Binder Design Against a DeoR-Type Helix-Turn-Helix Protein: Problems with Solutions

The surface at issue is a mixed one. Helices supply aromatic and aliphatic patches edged with positive charge, while strands and loops add exposed backbone, a tyrosine and a histidine. It belongs to an HTH deoR-type domain-containing protein, of which the sequence below may be one domain. The binder is a 66-residue minibinder built mainly from helices. Structures and verdicts alike are computed, never measured: each call on binding rests on a modelled interface, so whether any design really binds is unknown.

Target sequence: MEGDERRKKIIEILHGRKMPVSGTELAAELGVSRQVIVQDIALLRATDKNILSTNKGYIFFDGAQEENRKKRTYKVKHKDEEILDELFAIVDMGGKIRDVVVEHGIYGQISADLIINCRADAEAFVKKVEKYKTKPLNNLTHGIHFHTVEADSEEALNRIGEELERKGYLIR
Starting binder, the first baseline: PPPSITLREFKRRFFAAFGPDAEEVEDELDELEERFGSDDARLDREEYEELWSILRFLLPAALSSA

Predicted structure:
Amino acid sequence: MEGDERRKKIIEILHGRKMPVSGTELAAELGVSRQVIVQDIALLRATDKNILSTNKGYIFFDGAQEENRKKRTYKVKHKDEEILDELFAIVDMGGKIRDVVVEHGIYGQISADLIINCRADAEAFVKKVEKYKTKPLNNLTHGIHFHTVEADSEEALNRIGEELERKGYLIR
Amino acid sequence: PPPSITLREFKRRFFAAFGPDAEEVEDELDELEERFGSDDARLDREEYEELWSILRFLLPAALSSA
Repeated sequence: MEGDERRKKIIEILHGRKMPVSGTELAAELGVSRQVIVQDIALLRATDKNILSTNKGYIFFDGAQEENRKKRTYKVKHKDEEILDELFAIVDMGGKIRDVVVEHGIYGQISADLIINCRADAEAFVKKVEKYKTKPLNNLTHGIHFHTVEADSEEALNRIGEELERKGYLIR
Repeated sequence: PPPSITLREFKRRFFAAFGPDAEEVEDELDELEERFGSDDARLDREEYEELWSILRFLLPAALSSA
């Protein structure tokens, strides 16, 4: 059996089982050594196959679902009091926020993960901003920052961009 | 005393101000240390205030993801 055929069968096995499959079990099913299976898994990961290693074996994550999510990074500017309106505009159009990035001339890009999937997440985030009694943006950045947003389609990302632009938050 | 402090002293002051919560931006501080070449790199007052403001701004986001 050629390596390409074997790797396709690994995907079929992992997808069909819907539970972890050990390297030893894969080796036995395919008639190869465990070391060949380990090498095959490495090659599959290098080609963007989503295989997770767990203490009980390998799990295949359905790549078709991963490929349906689209991403776009928006450069935005707004006042501190407009944070909720900006975040609501994104999530109300089906966007899911994944990060925040500040860019500085000396420090470069400094970023944090920011997971906002709904209005409740946005409100919880602003409550944490109040806890630290901080200005989310200061005069140094003039309110400019970036968000990476996921959505189900390019059309949703287009609508999000149009809404941010209509509200005056989107900048080039 | 000089108008500047080291990145090491900046990190110490930041952790003193925000306690364990500051751990959520420790990777960003470590990346800055690598960019400056050492934690003995010095920040003047304006550089200190700007870095403090950026990290303070990012902290609520980092905590929301933790």

The baseline is always the best design so far, and each variant is built from it. At the outset, the model finds no binding arrangement it can trust.

1. Problem: Weaker or stronger: the binder with p.Glu28Ser + p.Arg35Ser + p.Tyr48Val? The first two positions lie on helix 2, the third on helix 3.
Solution: Weaker, by prediction, so the baseline stays. Neither binder has a dependable modelled pose, so contacts cannot explain the result. The mutations do remove two charges and an aromatic ring, but which loss matters is unknown.

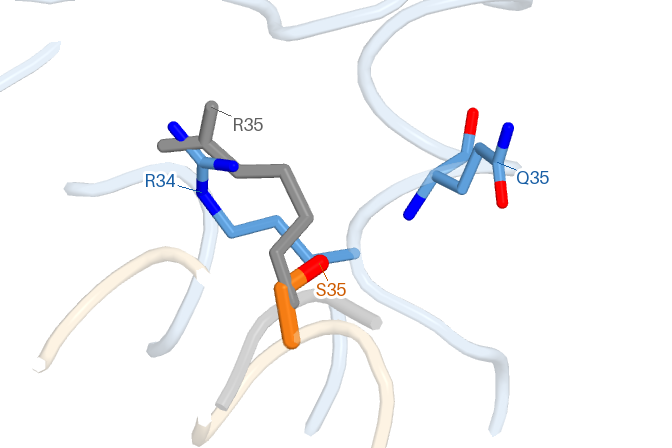
Close-up of p.Arg35Ser near target Arg34 and Gln35, with the old binder laid onto the new pose; the old side chain is gray, the new one orange and the target blue. Here and below, any dashes link polar atoms that lie close in one sampled model; a bond that most other predictions lack is treated as absent in the text.

2. Problem: Is binding gained or reduced with p.Pro60Ala + p.Ser65Ala, both on helix 3?
Solution: Gained, the model expects, and both mutations carry forward. A trustworthy pose now appears: binder Ala60 rests against target Phe125, Lys128 and Val129, and Ala65 against Asp113 and Ile115. Proline fits poorly inside helices, so its removal may help, though the two mutations are not separated.

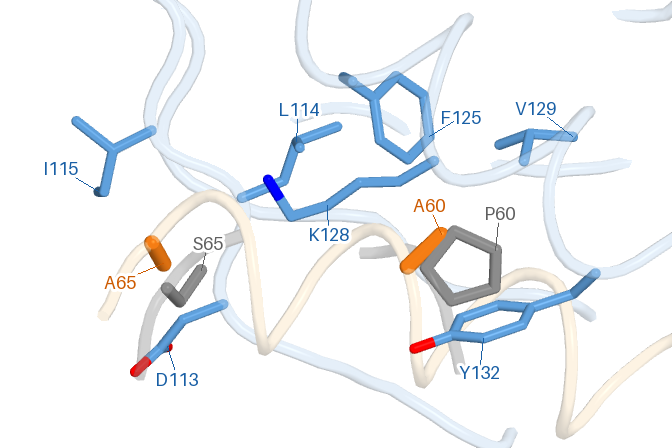
Close-up of p.Pro60Ala and p.Ser65Ala, with target Asp113, Leu114, Ile115, Phe125, Lys128, Val129 and Tyr132.

3. Problem: Suppose someone swapped in p.Glu28Gln (helix 2) + p.Glu47Asn (helix 3). Would that be an upgrade for binding?
Solution: Yes, a predicted upgrade, and the pair joins the baseline. Residue 28 touches target Ile110 before and after, but the Gln side chain also hydrogen-bonds to the backbone of Ser111. Asn47 gives up contact with Ile106 while its backbone keeps a hydrogen bond to Tyr107. The new bond at 28 is the likelier benefit, though this is only an inference.

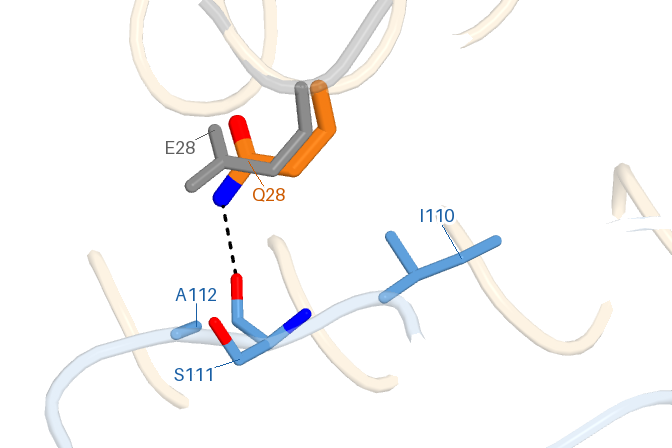
Close-up of p.Glu28Gln, with target Ile110, Ser111 and Ala112.

4. Problem: Would the p.Asp21Phe + p.Leu43Glu variant be a stronger or a weaker candidate for binding the target? Position 21 is on helix 2, position 43 on a strand.
Solution: Much weaker, it seems, and the baseline stands. There, Asp21 hydrogen-bonds to target Tyr132 and Leu43 lies against Tyr107; in the variant the pose is lost. Placing a charge where a greasy side chain meets an aromatic ring is a plausible cause, but the loss at 21 could matter equally.

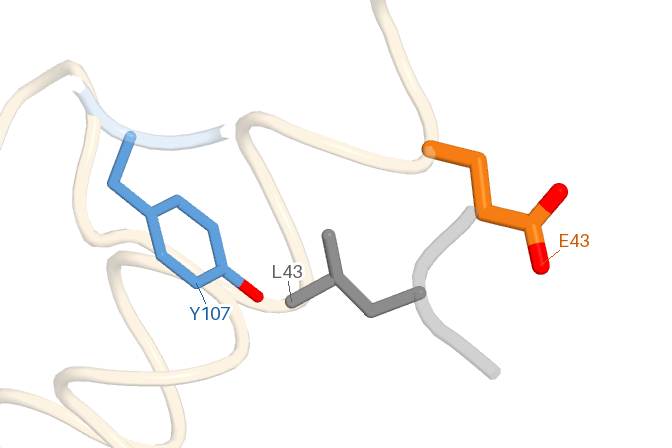
Close-up of p.Leu43Glu at target Tyr107, with the variant laid onto the earlier design's pose.

5. Problem: Weaker or stronger: the binder with p.Phe57Tyr, a single mutation on helix 3?
Solution: Stronger, according to the model, and Tyr57 is kept. Both rings sit against target Phe125 and Val129; Phe also touches Val100, Tyr touches Val102 instead. Elsewhere, binder Glu34 gains a salt bridge with target Arg34. The ring stays aromatic, so a slight resettling of the interface may be what helps.

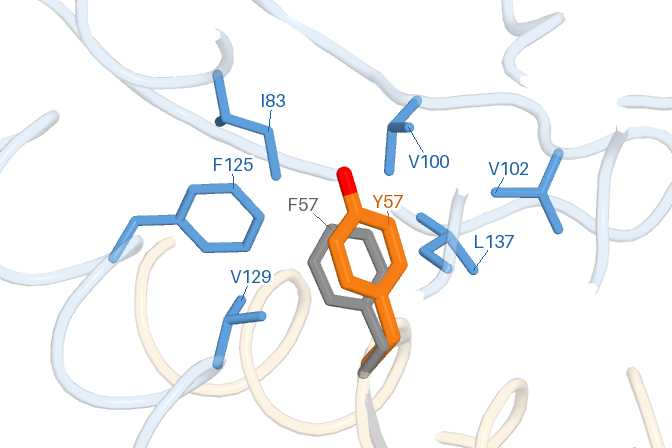
Close-up of p.Phe57Tyr, with target Ile83, Val100, Val102, Phe125, Val129 and Leu137 and the old binder laid onto the new pose.

6. Problem: Is binding gained or reduced with p.Glu50Pro + p.Leu51Pro, neighbors on helix 3?
Solution: Reduced, and heavily, in the prediction; the baseline is unchanged. It has Glu50 hydrogen-bonded to target His104 and touching Leu140, with Leu51 against Tyr107. The variant has no reliable pose. Two adjacent prolines probably disrupt the helix that presents these side chains.

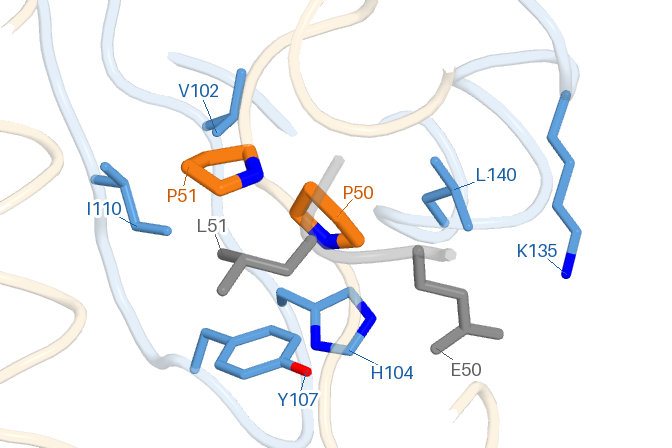
Close-up of p.Glu50Pro and p.Leu51Pro, with target Val102, His104, Tyr107, Ile110, Lys135 and Leu140 and the variant laid onto the earlier design's pose.

7. Problem: Suppose someone swapped in p.Arg35Leu (helix 2) + p.Leu51Asp + p.Ala62Leu (both helix 3). Would that be an upgrade for binding?
Solution: No, a large predicted downgrade, so nothing is carried forward. In the baseline, the Arg35 side chain contacts target Val38 and hydrogen-bonds to the backbone of Tyr107, Leu51 meets Tyr107, and Ala62 only grazes Asp113. The variant's pose cannot be trusted. Leu cannot replace Arg's hydrogen bond, and Asp puts charge beside a ring; either may contribute.

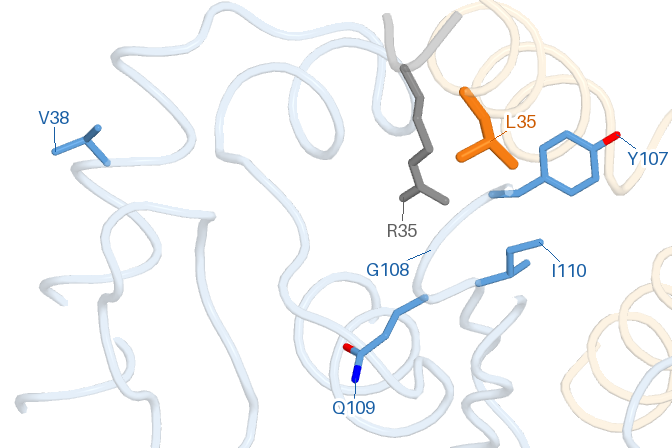
Close-up of p.Arg35Leu, with target Val38, Tyr107, Gly108, Gln109 and Ile110.

8. Problem: Would the p.Glu49Asp + p.Leu51Pro variant, changed twice on helix 3, be a stronger or a weaker candidate for binding the target?
Solution: Far weaker, it seems, and the baseline holds. Glu49 has no lasting contact with the target, whereas Leu51 sits on Tyr107; the variant loses its dependable pose. Suspicion falls on the proline, which tends to break helices, though it is not tested alone.

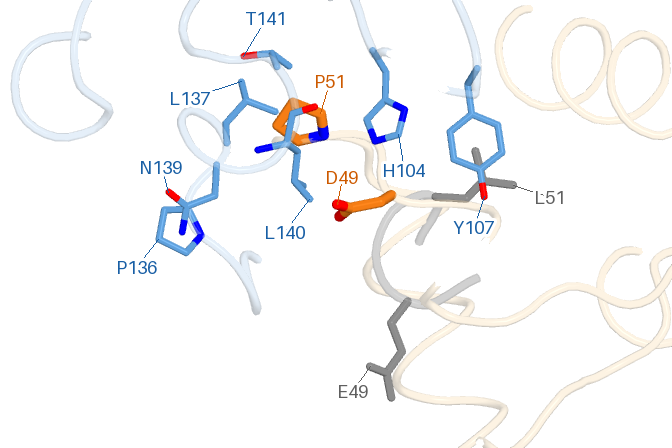
Close-up of p.Glu49Asp and p.Leu51Pro, with target His104, Tyr107, Pro136, Leu137, Asn139, Leu140 and Thr141 and the variant laid onto the earlier design's pose.

9. Problem: Weaker or stronger: the binder with p.Leu51Tyr + p.Arg56Tyr, both on helix 3?
Solution: Much weaker, in the model's estimate; the baseline remains. Tyr51 still meets target Tyr107. Tyr56 touches Tyr132, Lys133 and Leu137, but Arg56's side-chain hydrogen bond to the backbone of Tyr132 goes. Binder Leu32 also loses Ile110, and Glu34 its salt bridge with Arg34. Added contact area apparently does not repay these polar losses.

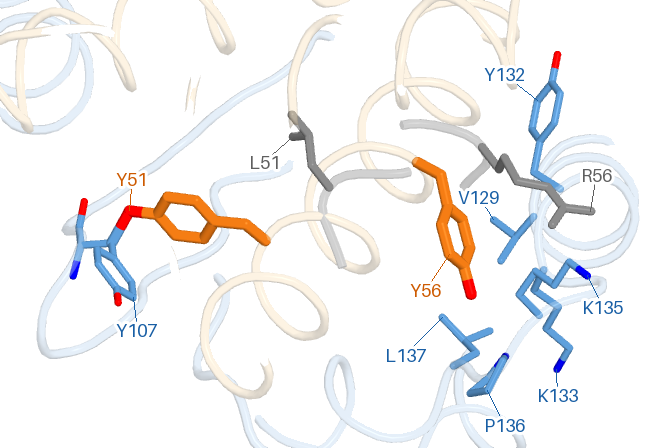
Close-up of p.Leu51Tyr and p.Arg56Tyr, with target Tyr107, Val129, Tyr132, Lys133, Lys135, Pro136 and Leu137.

10. Problem: Is binding gained or reduced with p.Asp27Arg (helix 2) + p.Ala62Glu + p.Ser64Gln (both helix 3)?
Solution: Gained, by a wide predicted margin, and all three become part of the baseline. Asp27 has no lasting contact; Arg27 touches and hydrogen-bonds target Asn55 and bonds to the backbone of Ser111. Glu62 lies on Ala112 and bonds to the backbone of Asp113, despite the like charge nearby. Gln64 keeps Phe125, adds Leu114, and hydrogen-bonds to Lys128 and the backbone of Asp121. Longer polar side chains probably reach partners the shorter ones could not, but the credit is shared.

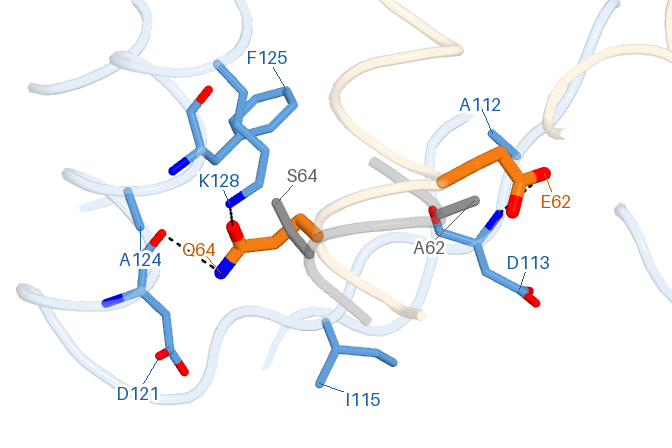
Close-up of p.Ala62Glu and p.Ser64Gln, with target Ala112, Asp113, Ile115, Asp121, Ala124, Phe125 and Lys128.

11. Problem: Suppose someone swapped in p.Gln28Met + p.Arg35Asn, both on helix 2. Would that be an upgrade for binding?
Solution: No, a marked downgrade by prediction, and the baseline stays. Met28 loses both the contact with target Ile110 and the hydrogen bond to the backbone of Ser111, although binder Glu31 takes up similar contacts. Asn35 keeps Arg's bonds to the backbone of Tyr107 and Gln109 but exchanges Val38 for Gly108. Met's lack of hydrogen-bonding ability offers a partial explanation.

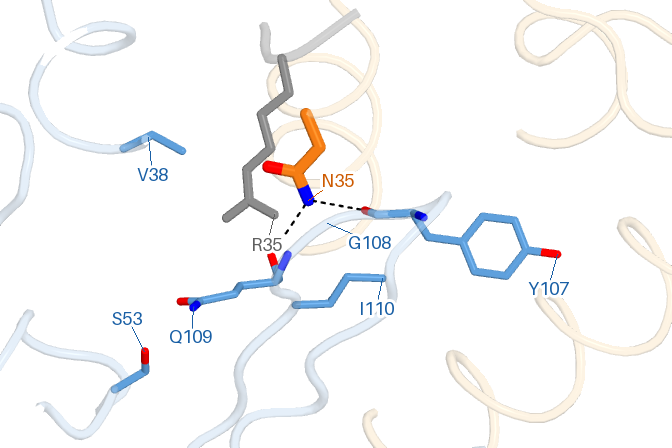
Close-up of p.Arg35Asn, with target Val38, Ser53, Tyr107, Gly108, Gln109 and Ile110.

12. Problem: Would the p.Phe18Val (helix 1) + p.Leu32Glu + p.Glu34Asp (both helix 2) variant be a stronger or a weaker candidate for binding the target?
Solution: Far weaker, it appears, with the baseline retained. Three contacts vanish: Phe18 on target Tyr132, Leu32 on Tyr107 and Ile110, and the Glu34 salt bridge with Arg34. The whole modelled pose shifts. Charge at greasy position 32 is one likely strain among several.

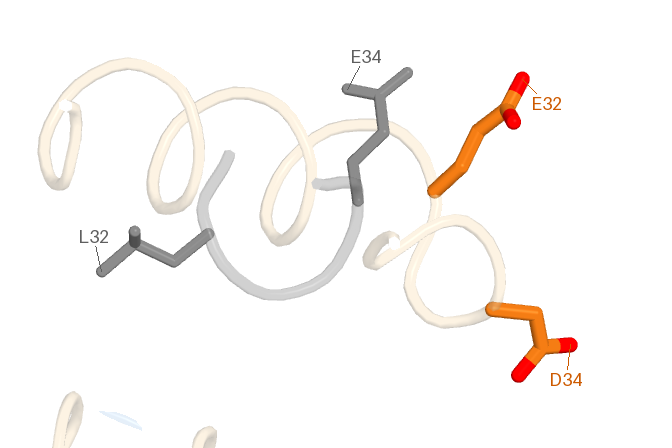
Close-up of p.Leu32Glu and p.Glu34Asp, with the old binder laid onto the new pose; no target residue is close enough to be drawn.

13. Problem: Weaker or stronger: the binder with p.Phe36Met (helix 2) + p.Arg56Asn + p.Glu62Phe (both helix 3)?
Solution: Considerably weaker, the model suggests, so the baseline persists. Met36 loses Phe's contact with target Tyr107, and Asn56 merely brushes Tyr132, Lys133 and Thr134. Phe62 touches Asn55 and Ala112 but cannot make Glu's side-chain hydrogen bond to the backbone of Asp113. Lost aromatic and polar contacts may both count.

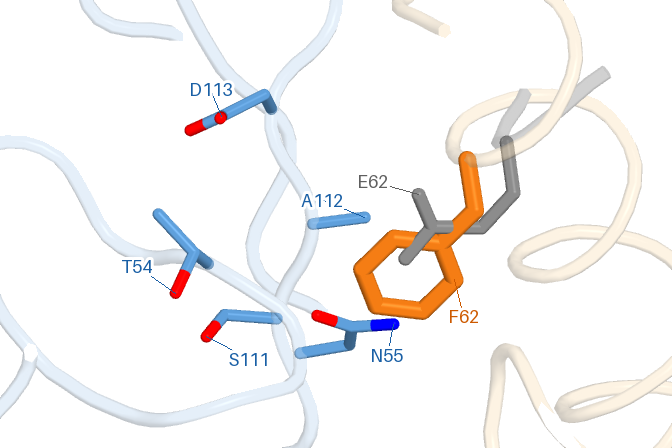
Close-up of p.Glu62Phe, with target Thr54, Asn55, Ser111, Ala112 and Asp113.

14. Problem: Is binding gained or reduced with p.Arg27Lys, a lone mutation on helix 2?
Solution: Reduced, in the prediction, and Arg27 stays in the baseline. Lys27 makes no lasting contact, so the hydrogen bonds to target Asn55 and the backbone of Ser111 disappear. The positive charge is the same; Arg's broader hydrogen-bonding group probably makes the difference.

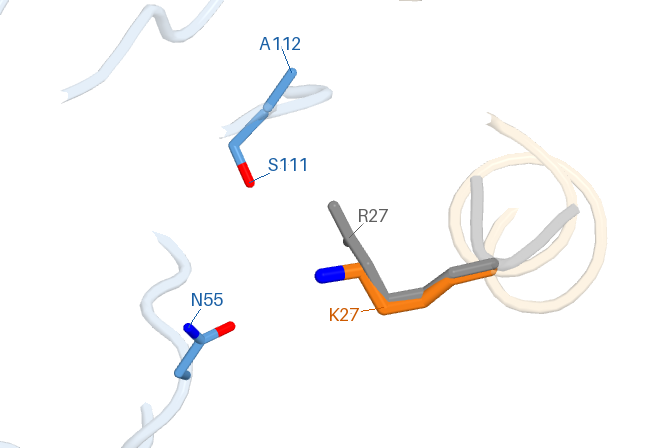
Close-up of p.Arg27Lys, with target Asn55, Ser111 and Ala112.

15. Problem: Suppose someone swapped in p.Leu51Met + p.Ala61Gln + p.Leu63Tyr, all on helix 3. Would that be an upgrade for binding?
Solution: No, a severe downgrade, as modelled, and the baseline is untouched. It has Leu51 on target Tyr107, Ala61 on Leu114 and Phe125, and Leu63 on Lys128 and Tyr132. The variant yields no pose worth trusting. Bulkier side chains at 61 and 63 may crowd a close-fitting surface, though the share of each is unclear.

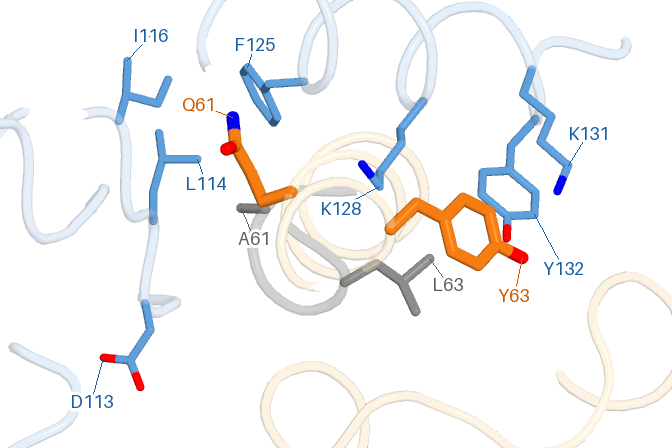
Close-up of p.Ala61Gln and p.Leu63Tyr, with target Asp113, Leu114, Ile116, Phe125, Lys128, Lys131 and Tyr132 and the variant laid onto the earlier design's pose.

16. Problem: Would the p.Leu32Phe (helix 2) + p.Leu63Glu (helix 3) variant be a stronger or a weaker candidate for binding the target?
Solution: Much weaker, it seems, and the baseline is kept. Phe32 still touches target Tyr107 and Ile110. Glu63 stays near Lys128 but leaves Tyr132, and Asp21 drops its hydrogen bond to that tyrosine. Opposite charge beside Lys128 evidently does not compensate, perhaps because Leu suits the ring better.

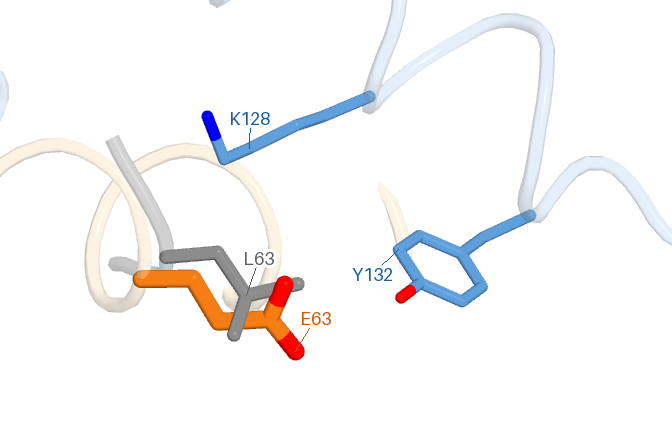
Close-up of p.Leu63Glu, with target Lys128 and Tyr132.

17. Problem: Weaker or stronger: the binder with p.Ala17Arg (helix 1) + p.Glu46Gln (helix 3)?
Solution: Far weaker, by the model's reckoning; the baseline stands. Arg17 only skims target Thr134, and residue 46 has no lasting contact either way. Elsewhere, Asp21 loses its bond to Tyr132, and Arg27 its contact with Asn55 and its bond to the backbone of Ser111. The edited positions themselves do not explain so large a drop.

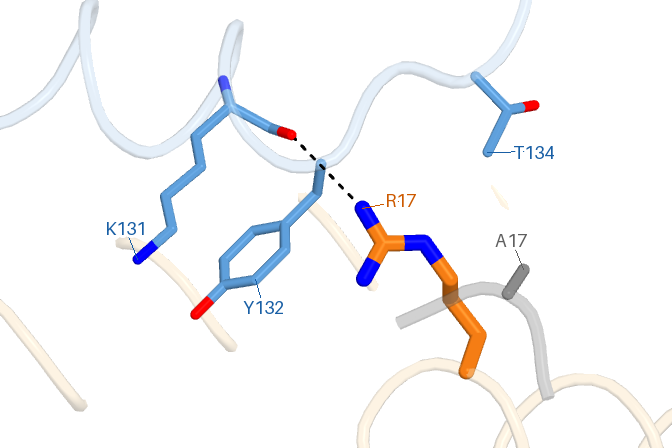
Close-up of p.Ala17Arg, with target Lys131, Tyr132 and Thr134.

The best design overall is therefore the variant from problem 10, which also carries the mutations kept from problems 2, 3 and 5. It is predicted to be far stronger than the start, with a confident modelled interface.

Final binder sequence: PPPSITLREFKRRFFAAFGPDAEEVERQLDELEERFGSDDARLDRENYEELWSILRYLLAAELQAA

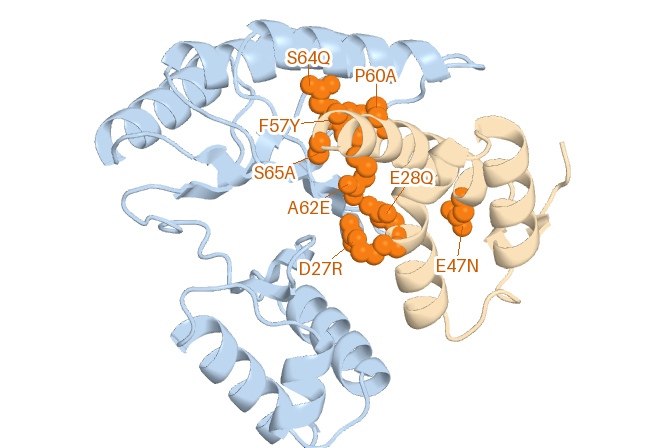
The whole final complex, target pale blue and binder pale orange, with the side chains that differ from the start as orange spheres.

What does this target want from a binder? The predictions favor two helices working together. On helix 2, they favor Arg at 27, the clearest lesson because Lys fails there alone, and polar Gln at 28. Arg at 35 and Leu at 32 also look valuable, though their replacements are only ever tested in company. On helix 3, Tyr at 57 beats Phe in a direct comparison. Leu at 51 and 63, facing Tyr107 and Tyr132, belongs to every favored design, as does small Ala at 61. Small Ala at 60 and 65, and long polar Glu at 62 and Gln at 64, arrive in successful groups, so their separate worth is unproven. The predictions advise against proline within helix 3, charge at the greasy positions 32, 43, 51 and 63, and the loss of side chains that hydrogen-bond to the target's exposed backbone. Those warnings come from combined mutations and remain tentative.